# Mutations in a minibinder against an ABM domain-containing protein

The target was a bacterial ABM domain-containing protein.

Target sequence: MFFHVTQTSRRRKPMVYLQITLQISPANRPAAADVYKRYKAPFLEKVVGAKSKELLVRDEDVQVLHGFDTAQQANAYLKSDLFTADVVSALKPLLDAAPEVRIYQAA

Starting binder sequence: GMTKEELRARFRRILTAFLRQLRAIAEDPDEDSDHPKAFLLMFIWDTLEEIEEAVIDDPEDAEILAAVRRLKRRTRRLLRRVRRRRRRAA

Co-folded model of the target and the binder:
């Protein structure tokens, strides 16, 4: 019999995804990754409806993908001090464009 | 520190990206995405004000300043449009 440790916290499939796409030059990629790492736990612990947060990278851009229970919760996060005052302020000097924001219902 | 010429080059890249983003918002009929659009427009507006403050007193930055002011007019017009639609939907 195999021992299995199941992670039970925010692993359930989100019903909504908040996609934030960022234009970040190669020189600024390490600092942007540090911002992501700094704010992941506060997001998962404090944001109502937060289910997941992932950093996705490719040559052209960076994306932070946020899982939520509802679109209302995703929109509330976009208005929150954690996002507008803390996350955005830390990212702003690293960006070459405004963040592109999209909200998707999971199919 | 960044040199003045490096800062100007960064500002030009940002302004070019903002023009592309503003054009995309203007051409997108999807009213269901008005809150993400409002966030994007406010981010652009705030950044344009910061760039304007940084370049307003240097004659060598007159071209950047003119581009900033053109983009501020576009941004304000789009923001008013998005805010009117949100009020009607409420």
């Amino acid at each position: 019999m195999f021992f299995h440790v199941t992670q039970t916290s925010r692993r359930r499939k989100p019903m909504v995804y908040l996609q934030i796409t960022l234009q970040i030059s190669p020189a600024n990629r390490p600092a942007a990754a540090d911002v992501y790492k700094r704010y992941k736990a506060p997001f998962l612990e404090k944001v109502v409806g937060a289910k997941s947060k992932e950093l996705l990278v490719r040559d052209e851009d960076v994306q932070v993908l946020h899982g939520f229970d509802t679109a209302q919760q995703a929109n509330a996060y976009l208005k929150s001090d954690l996002f507008t005052a803390d996350v955005v302020s830390a990212l702003k000097p690293l960006l070459d464009a405004a963040p592109e924001v999209r909200i998707y219902q999971a199919a | 520190g960044m040199t003045k010429e490096e800062l100007r080059a960064r500002f030009r890249r940002i302004l070019t990206a903002f023009l592309r983003q503003l054009r995309a918002i203007a051409e997108d009929p999807d009213e269901d995405s008005d809150h993400p659009k409002a966030f994007l427009l406010m981010f652009i507006w705030d950044t344009l004000e910061e760039i304007e403050e940084a370049v307003i007193d240097d004659p060598e930055d007159a071209e950047i300043l003119a581009a900033v002011r053109r983009l501020k007019r576009r941004t304000r017009r789009l923001l008013r449009r998005v805010r009117r639609r949100r009020r009607r939907a409420a």

All structures and binding effects described here were predicted by computation, and none was measured.

## Phe43 to Glu

Binding with Phe43 to Glu was predicted to worsen greatly relative to the starting design, which served as the baseline. In that design, Phe43 on binder helix 2 lay against target Val88, Lys92, Leu95, Ala98 and Pro99. The variant could not be placed reliably on the target, plausibly because a carboxylate is costly to bury in such a largely nonpolar patch.

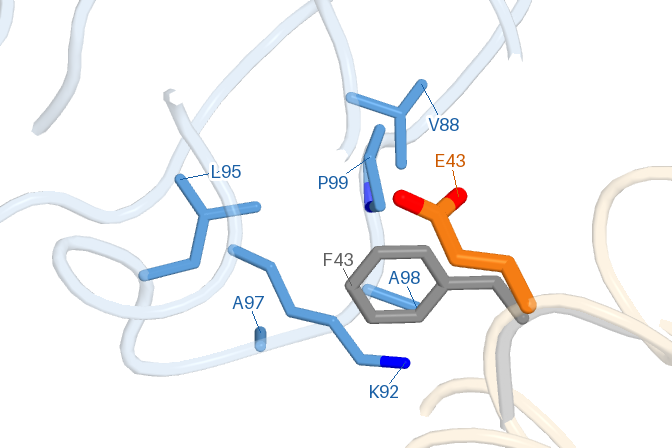
Phe43 to Glu, overlaid on the baseline pose, with the old side chain in gray, the new one in orange, and target Val88, Lys92, Leu95, Ala98 and Pro99 in blue. The close-ups each come from a single predicted structure, whose polar contacts are dashed; only those that persist from model to model count as bonds in the text.

## Ile14 to Thr and Gln21 to Ser

As a variant of the baseline, Ile14 to Thr with Gln21 to Ser was a much weaker predicted binder. On binder helix 1, Ile14 had rested on target Asp96, while Gln21 had hydrogen bonded to target Glu100 and the Ala98 backbone. Neither smaller replacement kept a stable contact. Binder Ala17 and Phe18 also lost target Ala97, and binder Ile44 lost target Ala98, suggesting a wider loosening that could not be assigned to one mutation.

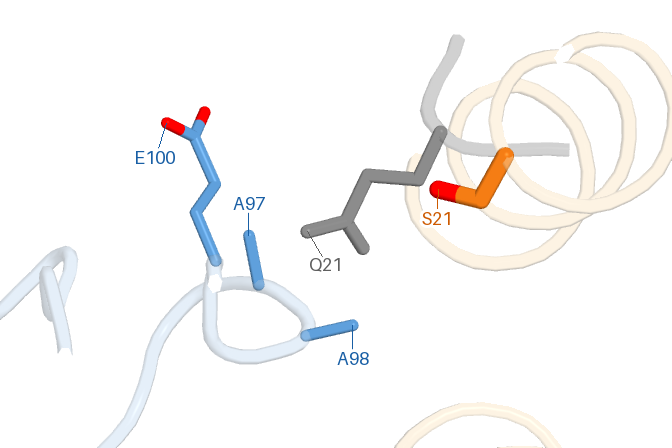
Gln21 to Ser beside target Ala97, Ala98 and Glu100.

## Gln21 to Tyr and His35 to Leu

Gln21 to Tyr with His35 to Leu was expected to leave the binder far less able to bind the target. No dependable bound structure emerged. Tyrosine may have been too bulky to reproduce the glutamine's hydrogen bonds to target Ala98 and Glu100, and leucine on helix 2 may have been a poor partner for the polar target Asn75.

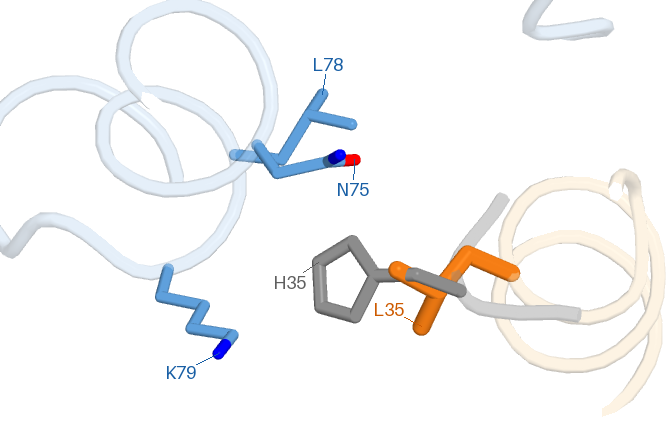
His35 to Leu, overlaid on the baseline pose, near target Asn75, Leu78 and Lys79.

## Arg10 to Leu

Arg10 to Leu, applied to the baseline, yielded a much looser predicted binder. The helix 1 arginine had hydrogen bonded to the backbone of target Pro93 and Leu95 and formed a salt bridge with Asp96. Leucine only grazed Asp96, and binder Ile14 lost its packing there too. This baseline probably depended on Arg10 because it had no other polar hold on that part of the target.

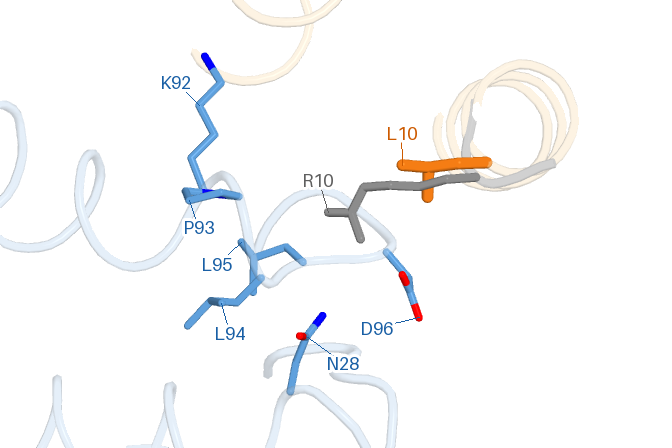
Arg10 to Leu beside target Pro93, Leu95 and Asp96.

## Arg10 to Met and Thr47 to Gly

With Arg10 to Met and Thr47 to Gly, computed binding fell sharply, and the binder's placement became uncertain. Methionine lacks the charge and hydrogen bond donors that arginine had offered the target. Binder Thr47 had only brushed target Lys92, but glycine could have destabilized helix 2. Either mutation may have contributed.

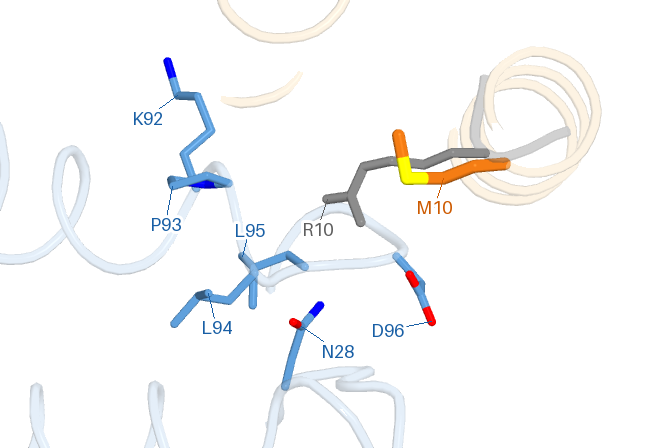
Arg10 to Met with the target segment from Lys92 to Asp96.

## Ile14 to Tyr and Phe43 to Ala

Compared with the baseline, Ile14 to Tyr with Phe43 to Ala was modelled as a far weaker binder. The tyrosine reached further than isoleucine, hydrogen bonding to the backbone of target Lys92 and Leu95 and lying along Leu95, Asp96 and Ala97. The alanine kept only marginal contact with target Ala98 and Pro99. The added contacts on helix 1 apparently could not make up for uncovering the nonpolar patch, although the tyrosine may have carried its own cost.

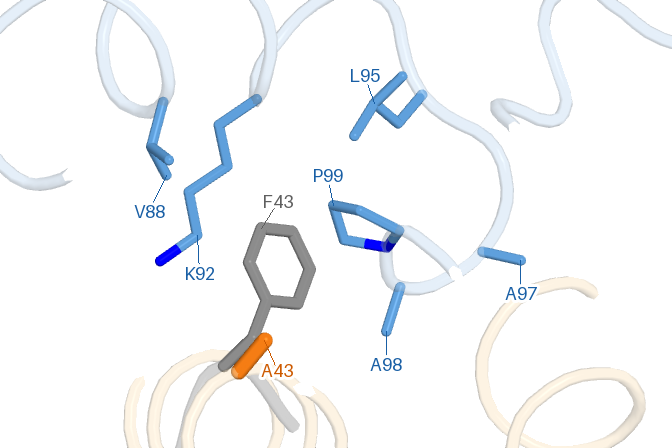
Phe43 to Ala facing target Val88, Lys92, Leu95, Ala98 and Pro99.

## Phe18 to Ile and Thr47 to Glu

The variant combining Phe18 to Ile and Thr47 to Glu was predicted to be much less able to bind. Binder Phe18 had covered target Ala97 and Ala98, and binder Thr47 had sat at the edge of target Lys92. A β-branched side chain may have fitted the alanines poorly, or the new charge may have been unfavorable. Without a trustworthy model of the complex, the cause remained unresolved.

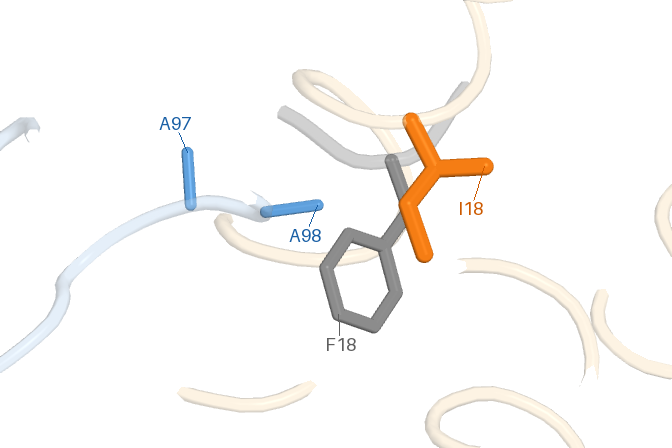
Phe18 to Ile beside target Ala97 and Ala98.

## Ala17 to Asn and Ala38 to Glu

Introducing Ala17 to Asn and Ala38 to Glu yielded a tighter predicted binder, which became the baseline. On helix 1, Asn17 kept the alanine's contact with target Ala97 and added a hydrogen bond to the Asp96 backbone. Glu38, on binder helix 2, made no persistent contact. Binder Arg13 gained a salt bridge to target Asp96, while binder Gln21 and Pro36 lost packing against target Glu100 and Ile103, respectively. The extra polar contacts at Asp96 offered the likeliest explanation, but neither mutation was tested alone.

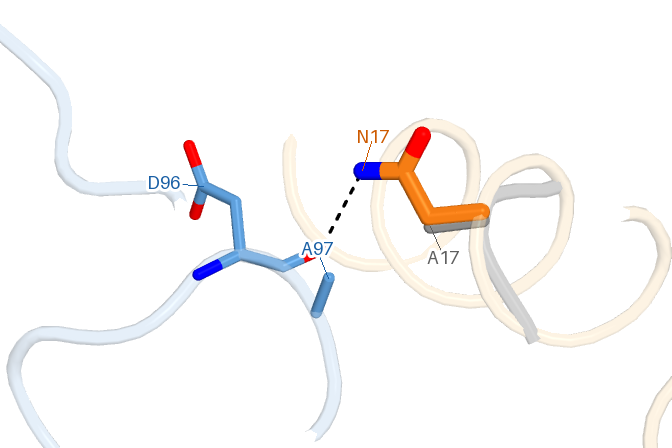
Ala17 to Asn beside target Asp96 and Ala97.

## Leu40 to Met

Predicted binding improved with Leu40 to Met, and the mutation was carried into the baseline. The helix 2 leucine had contacted target Ala98 and Glu100, whereas methionine lay against Glu100 alone. Its flexible, unbranched chain may have fitted more comfortably, but the contacts themselves did not explain the gain.

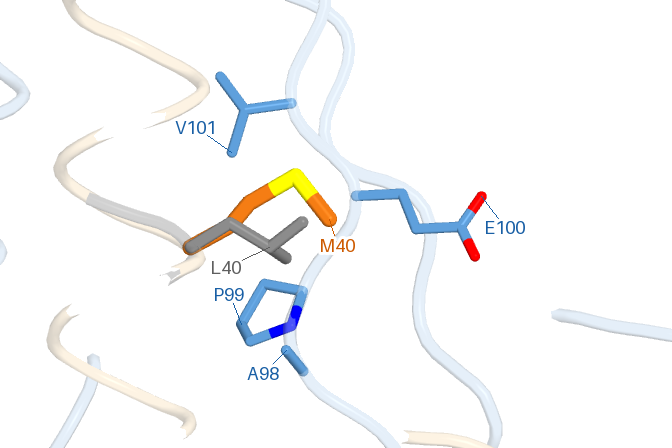
Leu40 to Met with target Ala98, Pro99, Glu100 and Val101.

## Arg10 to Lys

As a variant of this baseline, Arg10 to Lys was computed to be about equally effective, and it was not retained. Lysine kept the hydrogen bond to the target Pro93 backbone but lost the one to Leu95 and the salt bridge to Asp96. With binder Arg13 and Asn17 now engaging target Asp96, the arginine may have become less important.

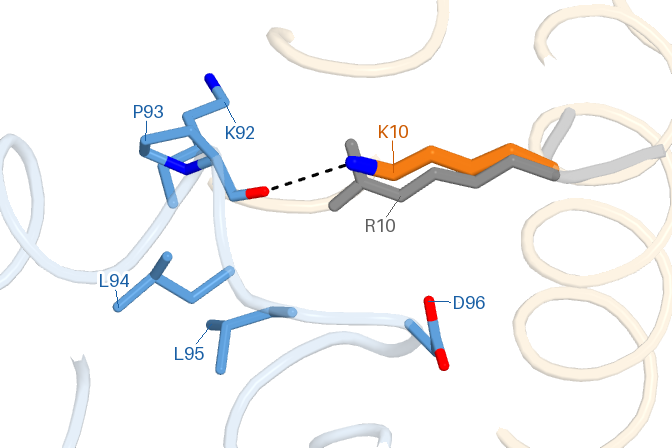
Arg10 to Lys near target Pro93, Leu95 and Asp96.

## Arg10 to Gln and His35 to Glu

Arg10 to Gln with His35 to Glu was expected to leave the binder about as able to bind, so the baseline stood. Glutamine only skimmed target Pro93 and Asp96. In this baseline, binder His35 had hydrogen bonded to the target Asn75 backbone and contacted Asn75, Leu78 and Lys79. Glutamate stayed against Asn75 and formed a salt bridge with Lys79. That pairing may have offset the losses, or the lost contacts may have mattered little here.

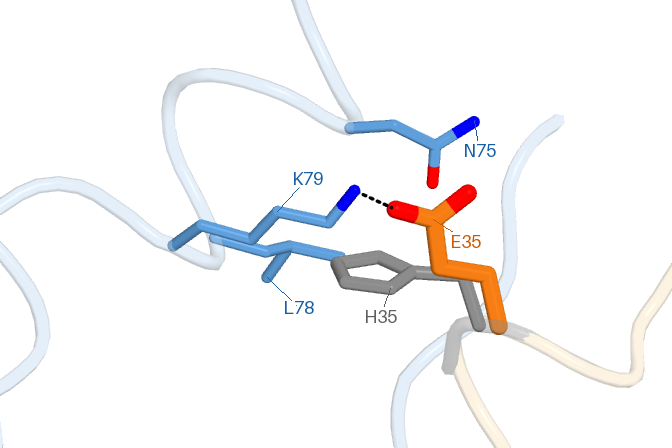
His35 to Glu beside target Asn75, Leu78 and Lys79.

## His35 to Asp and Met40 to Arg

His35 to Asp and Met40 to Arg, applied together, yielded a looser predicted binder and were not kept. Aspartate retained none of the histidine's contacts. Arginine replaced the methionine's packing with a salt bridge to target Glu100, but binder Arg20 lost its own bridge to that residue. The new arginine thus appeared to displace an existing charge pair while giving up nonpolar contact.

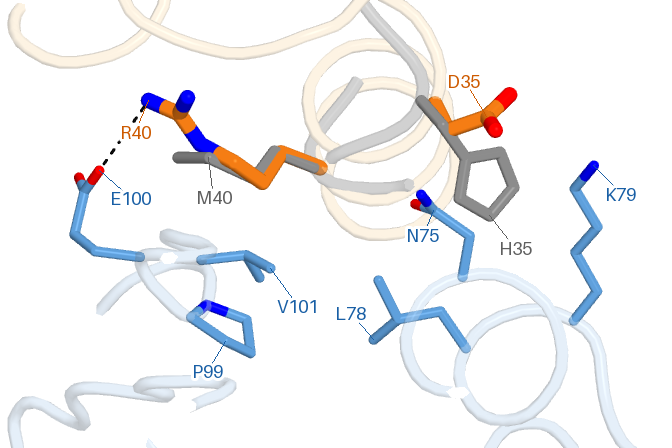
Met40 to Arg and His35 to Asp with target residues including Asn75, Lys79 and Glu100.

## Asn17 to Ser and Phe43 to Tyr

Modelled binding roughly held with Asn17 to Ser and Phe43 to Tyr, and the baseline was unchanged. Serine preserved both the hydrogen bond to the target Asp96 backbone and the contact with Ala97. Tyrosine covered target Val88, Lys92, Ala98 and Pro99, though no longer Leu95, and binder Thr47 settled against target Lys92. Each replacement seemed to conserve the relevant chemistry, a small polar group in one case and an aromatic ring in the other.

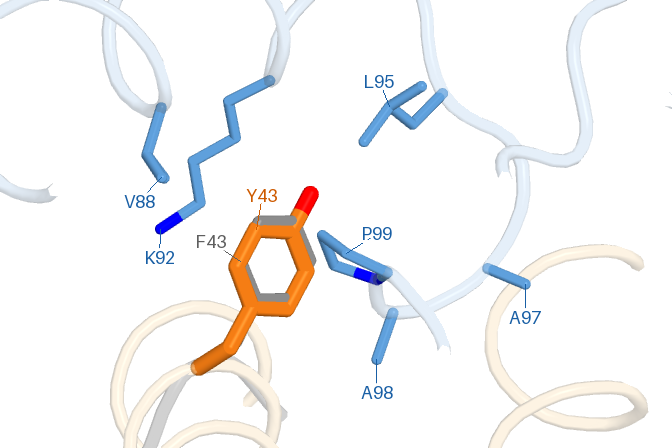
Phe43 to Tyr among target Val88, Lys92, Leu95, Ala98 and Pro99.

## His35 to Asp and Val55 to Leu

Relative to the baseline, His35 to Asp with Val55 to Leu was a similarly effective predicted binder and was not adopted. This time the aspartate touched target Asn75 and paired with Lys79, while binder Pro36 gained contact with target Leu78. Neither valine nor leucine at binder position 55 engaged the target. Since aspartate was tolerated here, the earlier decline probably arose from Met40 to Arg or from that particular combination.

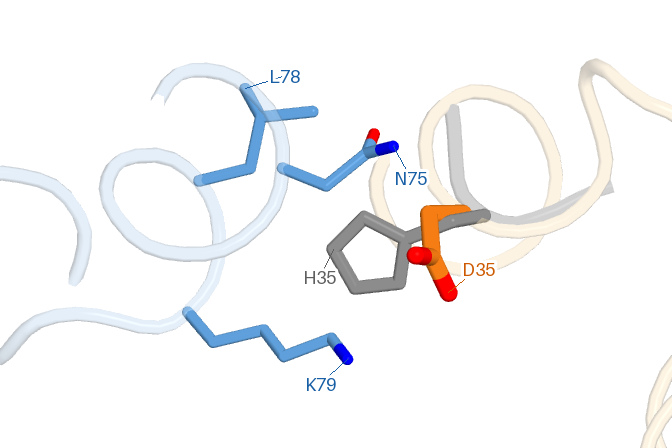
His35 to Asp beside target Asn75, Leu78 and Lys79.

## Arg20 to Lys

The Arg20 to Lys variant was predicted to bind about as well as the baseline, which was kept. The helix 1 arginine had formed a salt bridge with target Glu100, whereas lysine found no lasting partner. The bridge apparently contributed little, as is common for charge pairs that compete with water.

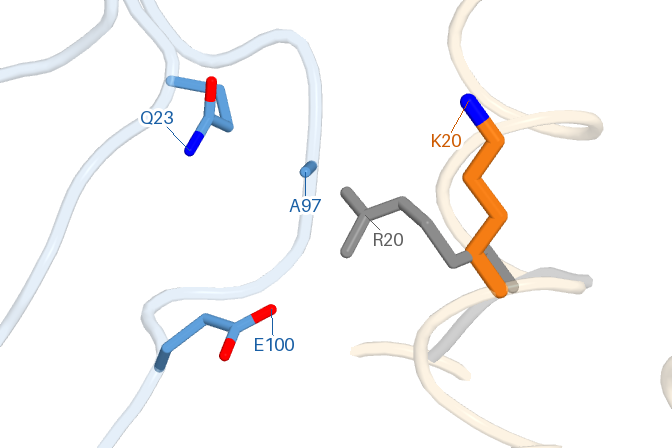
Arg20 to Lys with target Gln23, Ala97 and Glu100.

## Arg20 to Glu

Arg20 to Glu yielded a binder computed to be roughly equivalent to the baseline, and it was not carried forward. The bridge to target Glu100 disappeared with nothing in its place. Tolerance of a reversed charge suggested that this side chain could turn away into solvent.

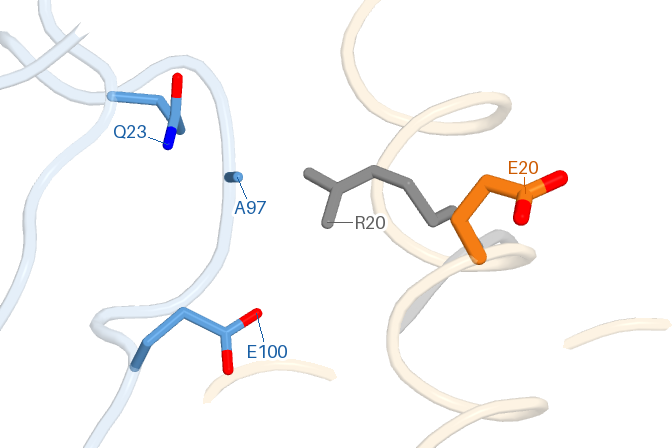
Arg20 to Glu with target Gln23, Ala97 and Glu100.

## Ser33 to Gln and Arg86 to Leu

Binding with Ser33 to Gln and Arg86 to Leu was predicted to improve, and both mutations entered the baseline. From a binder loop where serine had made no stable contact, glutamine hydrogen bonded to the backbone of target Ile103, a strand residue. On binder helix 3, leucine did not engage the target but removed a positive charge near target Lys79. That lysine gained a salt bridge with binder Glu38, and binder Pro36 met target Leu78. Both the longer reach and the relief of repulsion may have helped, and their effects were not separated.

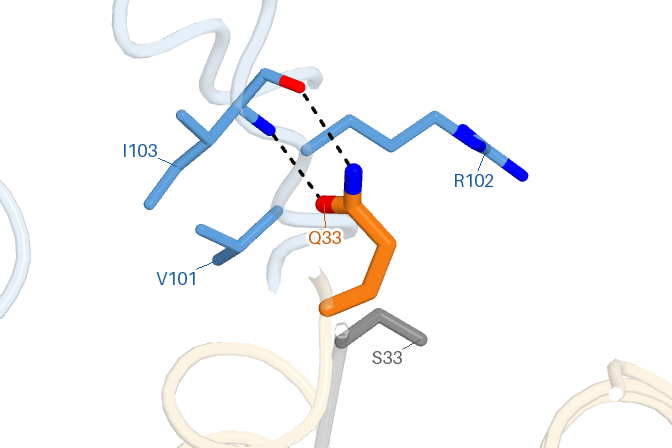
Ser33 to Gln beside target Val101, Arg102 and Ile103.

## Glu50 to Arg

As a variant of the new baseline, Glu50 to Arg was a comparable predicted binder and was not retained. The helix 2 glutamate's salt bridge to target Lys92 was lost, as was a hydrogen bond from binder Thr47 to the same lysine. Arginine formed no consistent contact, so these polar links to Lys92 appeared dispensable.

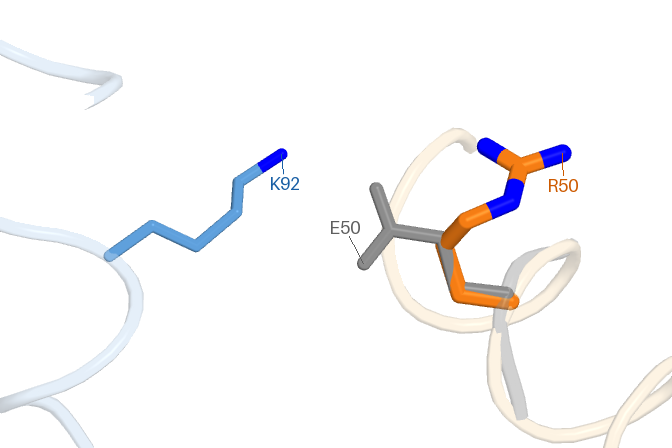
Glu50 to Arg near target Lys92.

## Ile14 to Thr and Phe18 to Leu

Ile14 to Thr with Phe18 to Leu was expected to leave binding about the same, and the baseline stayed in place. Threonine made only glancing contact with target Asp96, as did leucine with target Ala97 and Ala98, and binder Thr47 lost its hydrogen bond to target Lys92. Close packing at these helix 1 positions seemed unnecessary here. This pointed toward Gln21 to Ser as the more damaging partner in the earlier Ile14 to Thr variant, although the baselines differed.

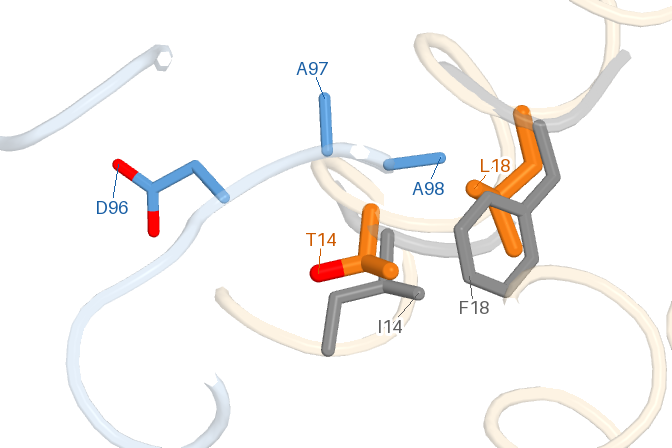
Phe18 to Leu and Ile14 to Thr beside target Asp96, Ala97 and Ala98.

## The final design and what the predictions favored

The best design combined Ala17 to Asn, Ser33 to Gln, Ala38 to Glu, Leu40 to Met and Arg86 to Leu. It was predicted to bind far better than the starting design, and its interface was modelled with confidence.

Final binder sequence: GMTKEELRARFRRILTNFLRQLRAIAEDPDEDQDHPKEFMLMFIWDTLEEIEEAVIDDPEDAEILAAVRRLKRRTRRLLRRVRRRLRRAA

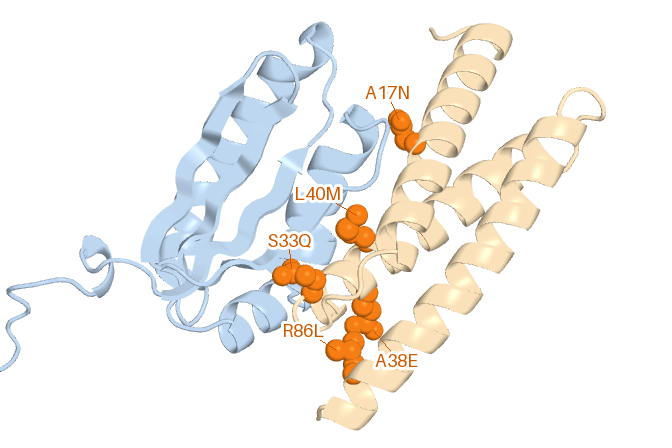
The final complex, with the target in pale blue, the binder in pale orange, and side chains that differ from the starting design as orange spheres.

The predictions favored a nonpolar center on binder helix 2. Position 43 suited phenylalanine or tyrosine over the target patch around Val88, Ala98 and Pro99, and methionine was preferred to leucine at position 40. Binder Pro36 and Phe39 extended this surface toward target Leu78, Phe83, Val101 and Ile103, but neither was varied.

Around that center, the predictions favored polar side chains able to hydrogen bond to the target backbone: asparagine or serine at binder position 17, and glutamine at 21 and 33, all on evidence from paired mutations. Position 10 suited a long hydrogen bond donor, with lysine or glutamine tolerated in place of arginine once target Asp96 had other partners. Near target Lys79, acidic binder residues were accommodated, and the best design had shed a nearby positive charge. The salt bridges from binder positions 20 and 50 each appeared optional.

The predictions argued most directly against glutamate at binder position 43 and, in the starting design, leucine at position 10. Paired mutations also cautioned against shrinking position 43 to alanine, replacing Gln21 with a much shorter or bulkier side chain, and placing arginine at position 40.